Engineer: We have a 94-residue minibinder against the heterocyst frequency control protein PatD from Argonema.

Target: MLPPNLSVRYQKFQQALEQLQQTAAQEKADSVKLRDSFGEVQQIFQSQIANLSGNELDSATLPSVQSYLTEIDKELRLLSIDVMFLQAARRSETAQARLTKISDRLHTLIAYCQALLQVQ

Starting design: MKFLNDSDYSAQEIVAIALRAARKNLKGKELKEFFKDLFSYMLSEDSGFDEFDWEDFKKLGVTSDDFRELFELAVKNNPDSEIAKKADKKIKSL

A model of the two together, with the target as the first chain:
Amino acid sequence: MLPPNLSVRYQKFQQALEQLQQTAAQEKADSVKLRDSFGEVQQIFQSQIANLSGNELDSATLPSVQSYLTEIDKELRLLSIDVMFLQAARRSETAQARLTKISDRLHTLIAYCQALLQVQ
Amino acid sequence: MKFLNDSDYSAQEIVAIALRAARKNLKGKELKEFFKDLFSYMLSEDSGFDEFDWEDFKKLGVTSDDFRELFELAVKNNPDSEIAKKADKKIKSL
């Protein structure tokens, strides 16, 4: 299990991901709300998740958490690209396809957070 | 959709950023799938399709069969005759 203070950070991160997922699913969502919500996700990751120190985890837990962090970091980088493609899209079909990819990627990220919060 | 054309970057600039990110973060099957998605986007948006440097994609391991599959998918996603003509032309040139 994660230490309580780290568990709270990942719970907050998961909540931000879920908010972004809800924003992306809204039929009347605009680019400002989406960009702000994604900015929140990025800020939480950088300030509370990505700066994990070795002092916050024991040696038995560290490799598993680092593995999830690597996958989460990769998925967030790819998500940022999908958000940029969505904002640049000039055709509705292109924008809708990109929203679907964003939703799928958010599902993966949330699943990683859920799995990580269950690590024993 | 409220998201249309709301970026500080052109589609070509975003493609260049995406290619650099893919080279740093993806390999193998994931990289191939990324390029399929990228090509579909470029064709659907008509964003540099005719001007793109195909040698860059070959260096990343994209094959002629991969390009054909991508262009056929892009034509299906964009039944517009001008985009279909461009995609067919690119398929023949591969």

How does it sit?

Analyst: All structures and binding effects here are computed, with none measured in a laboratory. The binder's first two helices lie against the target helix bearing I81, M84 and F85, flanked by salt bridges. Its N-terminal loop reaches target L86, Q87 and R90. Each mutant is compared with the reference, the best design so far.

Engineer: What does A21I do? The alanine, in binder helix 1, only grazes target I81.

Analyst: Predicted affinity is much higher, so this becomes the reference. Isoleucine packs against target R77 and I81, probably filling space that alanine leaves open.

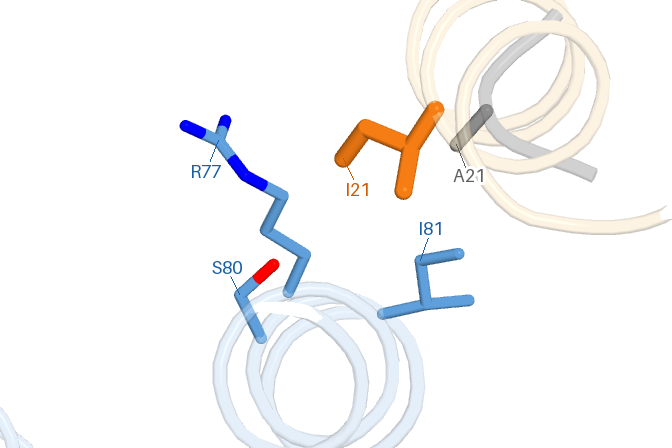
A21I beside target R77, S80 and I81, with the old side chain gray, the new one orange and target residues blue. Dashes in these pictures mark polar contacts in a single prediction; the text follows the consensus of the predictions, so the two can differ.

Engineer: And L4K? This loop leucine rests against target R90 and R91.

Analyst: It is a predicted gain, and the reference now carries A21I/L4K. Lysine only brushes target S31 and Q87, but binder N5 gains packing and a backbone hydrogen bond at target A88. The benefit may come from the loop settling differently.

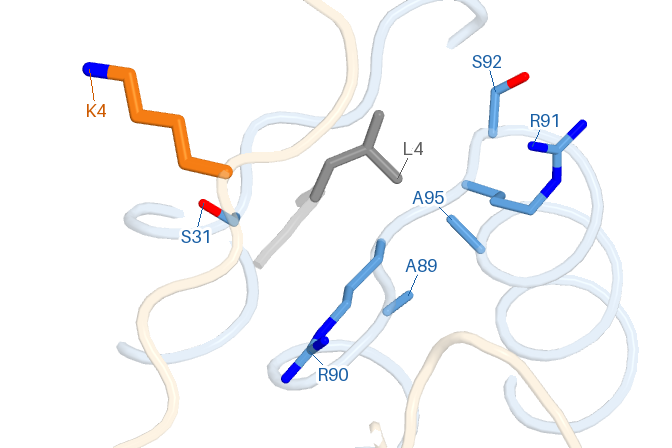
L4K with target S31, R90, R91 and nearby residues.

Engineer: A11I changes a helix 1 residue with no steady target contact.

Analyst: The modelled interface deteriorates sharply. Isoleucine hardly reaches target A88, while binder N5 loses that residue and binder F3 loses target L86. The added bulk may displace the N-terminal loop.

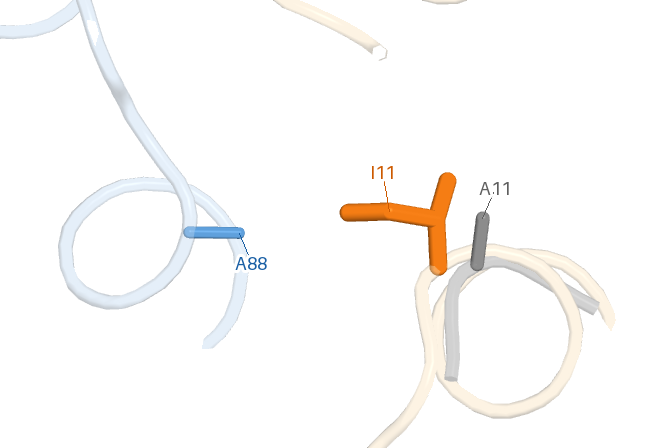
A11I near target A88.

Engineer: What about N25L, where the helix 1 asparagine skims target K74 and R77?

Analyst: It scores below the reference. Leucine packs against both, so extra contact alone is not enough. A polar residue may suit these charged neighbours better.

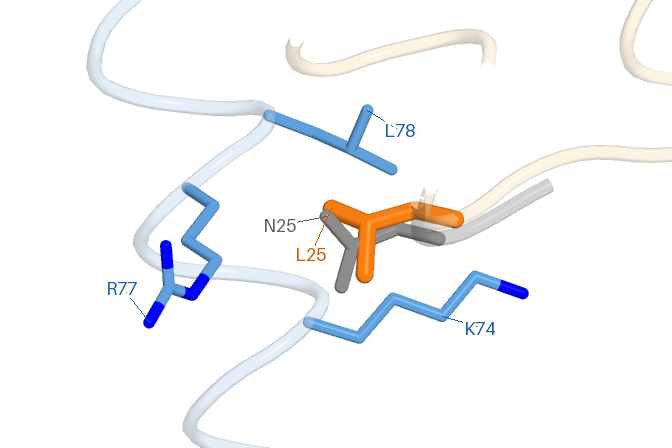
N25L with target K74, R77 and L78.

Engineer: Y41V replaces a helix 2 tyrosine lying against target F85.

Analyst: That brings a large predicted loss. Valine still touches F85, but the pose shifts and the binder's loop loses contacts with target L86 and A88. The larger aromatic side chain likely helps set the binding angle.

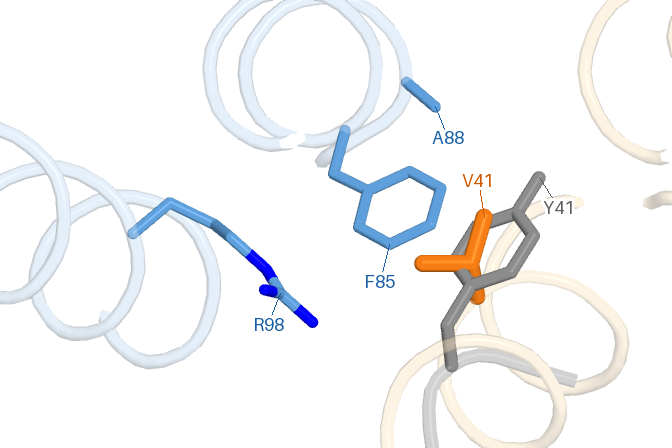
Y41V with target F85, A88 and R98.

Engineer: Binder L38, in the same helix, also packs against target F85. How does L38I fare?

Analyst: Predicted affinity is lower. Isoleucine has no steady target contact. Although equal in size, it branches nearer the backbone and seems to lack leucine's reach.

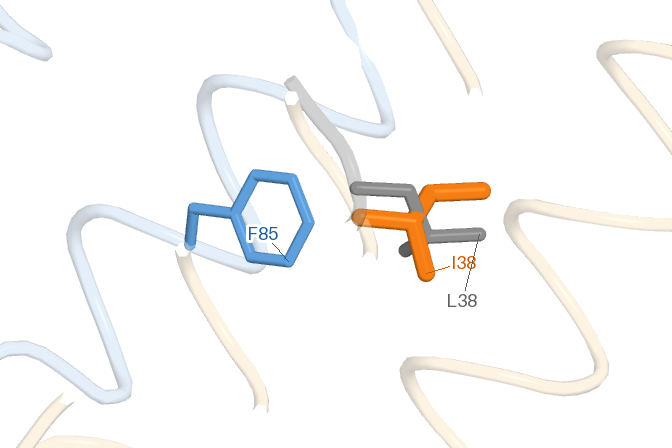
L38I beside target F85.

Engineer: S44A alters a loop serine that has no lasting contact with the target.

Analyst: The mutant is far less likely to bind, by the model. Alanine makes no contact either, yet binder N5, D6 and S7 lose hydrogen bonds to the backbone of target A88 and Q87. Perhaps the hydroxyl supports the binder's own shape.

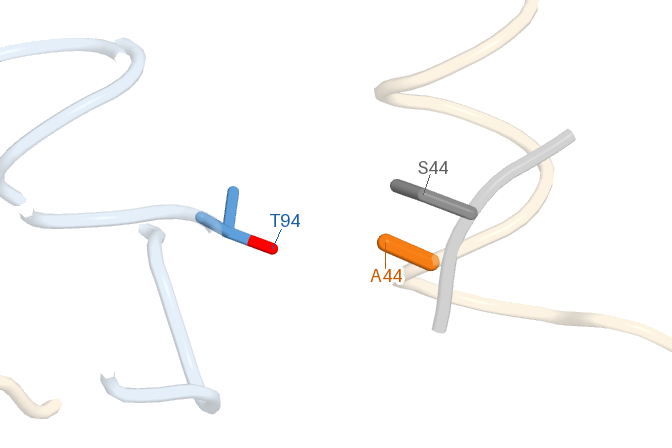
S44A near target T94.

Engineer: What happens with F3E? The loop phenylalanine nestles against target S31 and L86.

Analyst: The modelled interface deteriorates. Glutamate finds no stable partner, and the loop's hydrogen bonds to target Q87 and A88 disappear. The ring probably provides a hydrophobic anchor that a charged group cannot.

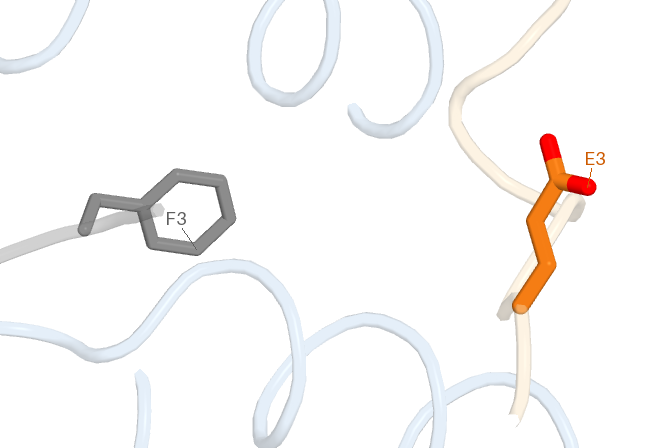
F3E, with the old binder laid onto the new pose.

Engineer: And S10K, at a loop position with no regular target contact?

Analyst: It scores far below the reference. Lysine also stays clear of the target, while the binder's loop loses packing on target L86 and hydrogen bonds to Q87. Serine just before a helix often caps it, so that role may be lost.

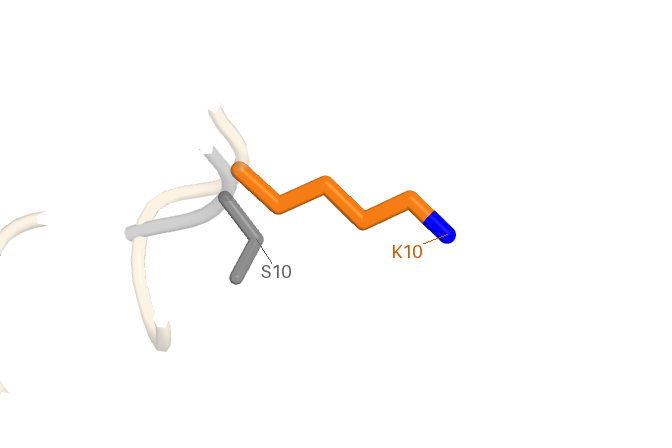
S10K, with no target residue close enough to draw.

Engineer: L38A returns to the leucine that meets target F85.

Analyst: Predicted affinity is much lower. Alanine scarcely touches F85, and binder N5 and D6 lose their bonds to target A88 and Q87. Together with L38I, this suggests that both leucine's length and its shape matter.

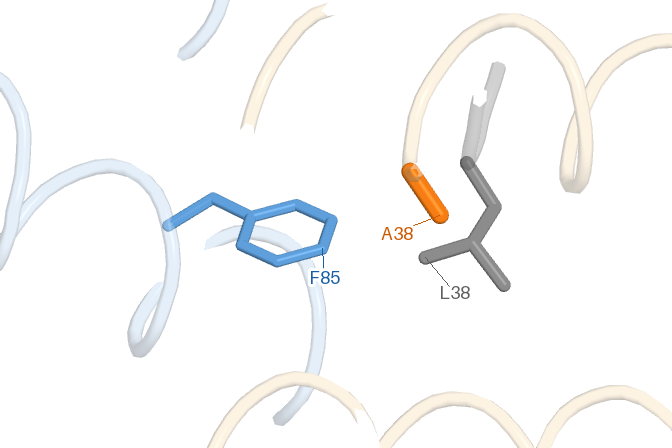
L38A beside target F85.

Engineer: G48Q adds a side chain where a loop glycine just brushes target R90.

Analyst: The result is a predicted loss, although glutamine and binder N5 both now pack against R90. The contacts don't explain it, but the loop may need glycine's flexibility.

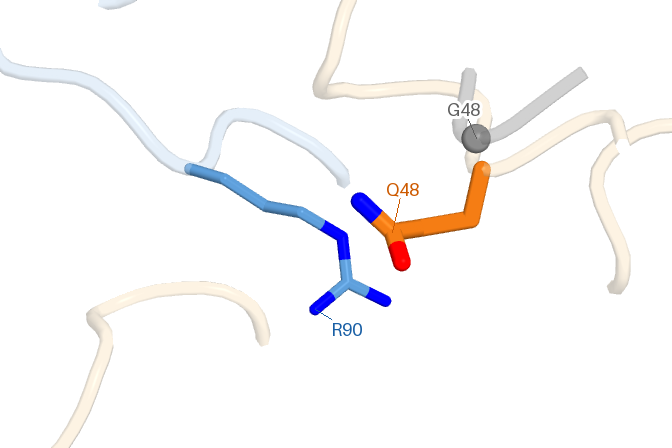
G48Q next to target R90.

Engineer: Binder D37, in helix 2, forms salt bridges with target R98 and K101 but sits near the like-charged D82. What of D37N?

Analyst: By the model, it is much less likely to bind. No reliable pose emerges, so its contacts are unknown. Presumably the attraction to the basic residues outweighs any repulsion from D82.

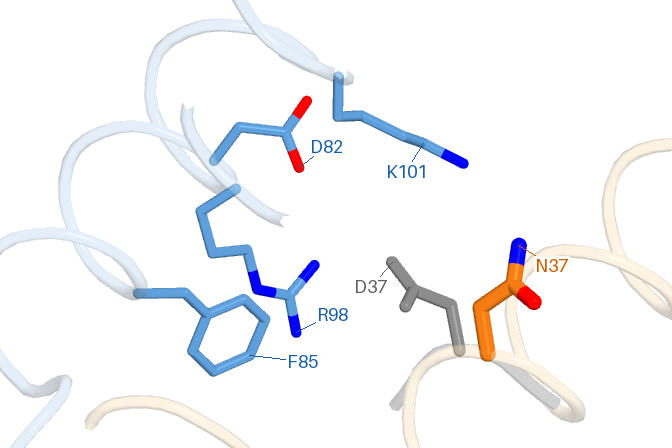
D37N with target D82, F85, R98 and K101.

Engineer: L26A shortens the leucine between helices 1 and 2, which leans on target L78.

Analyst: It scores below the reference. Alanine hardly reaches L78, and binder E30 ends up near the like-charged target E75. Binder N25 picks up packing on target R77 and L78, apparently too little to replace the leucine's.

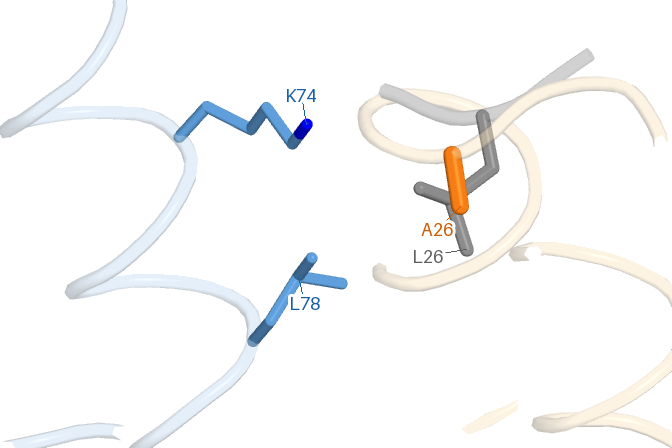
L26A with target K74 and L78.

Engineer: How about Y9G? This loop tyrosine lies on target M84.

Analyst: The predicted loss is large. Glycine has no steady contact, the pose moves, and binder F3 and N5 let go of target L86 and A88. Removing the ring probably both uncovers M84 and loosens the loop.

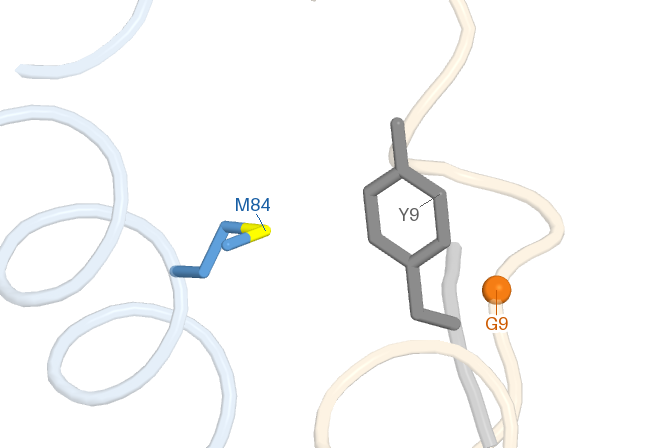
Y9G near target M84.

Engineer: D46Y replaces a loop aspartate that packs against target A89 and T94 and hydrogen-bonds with R90 and T94.

Analyst: Predicted affinity is about unchanged, and the reference stays. Tyrosine holds no steady contact, and the pose shifts, giving up contacts at target L86 and A88. New packing of binder F3, D6 and A18 on target S80, Q87 and F85, respectively, may compensate.

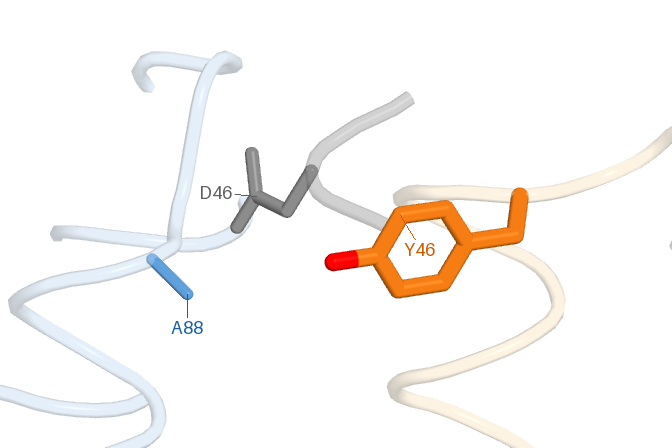
D46Y near target A88, with the old binder laid onto the new pose.

Engineer: And A18L, where the helix 1 alanine sits against target I81?

Analyst: The modelled interface deteriorates greatly. Leucine touches target I81, M84 and F85, but the binder's N-terminal loop loses its bonds to target Q87 and A88 and pairs with target A29 instead. The spot seems too tight to take leucine without rearrangement.

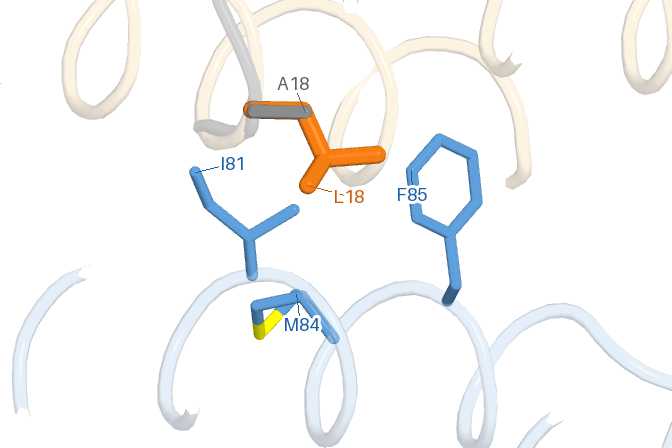
A18L with target I81, M84 and F85, the old binder laid onto the new pose.

Engineer: Which design comes out best overall?

Analyst: A21I/L4K, which scores far above the start and has a confidently predicted interface.

Final design: MKFKNDSDYSAQEIVAIALRIARKNLKGKELKEFFKDLFSYMLSEDSGFDEFDWEDFKKLGVTSDDFRELFELAVKNNPDSEIAKKADKKIKSL

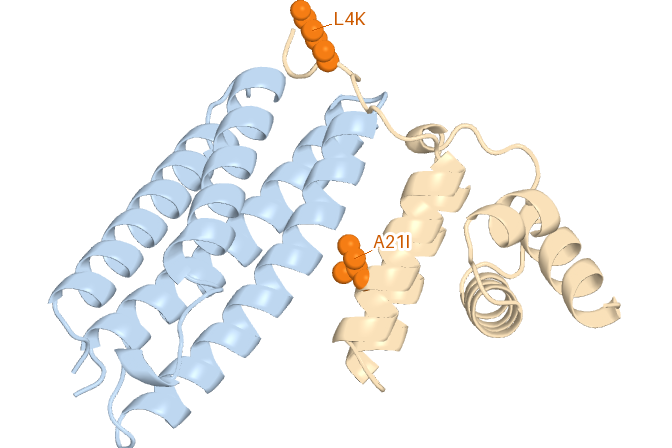
The final complex, target pale blue and binder pale orange, with side chains that differ from the start as orange spheres.

Engineer: So what does this target want from a binder?

Analyst: The predictions favor well-fitted hydrophobic cover over target L78, I81, M84 and F85. On the binder, that means isoleucine at 21, leucine at 26 and 38, tyrosine at 9 and 41, and a small alanine at 18. They also favor a negative charge at binder 37, facing target R98 and K101.

In the binder's N-terminal loop, they prefer phenylalanine at 3 and lysine over leucine at 4, with backbone hydrogen bonds to target Q87 and A88. Binder 46 tolerates tyrosine, though in an altered pose.

They disfavor trimming the hydrophobic anchors, adding bulk at binder 11 or 18, and putting leucine at 25. They also favor keeping binder S10, S44 and G48, which may shape the binder while making little or no contact with the target.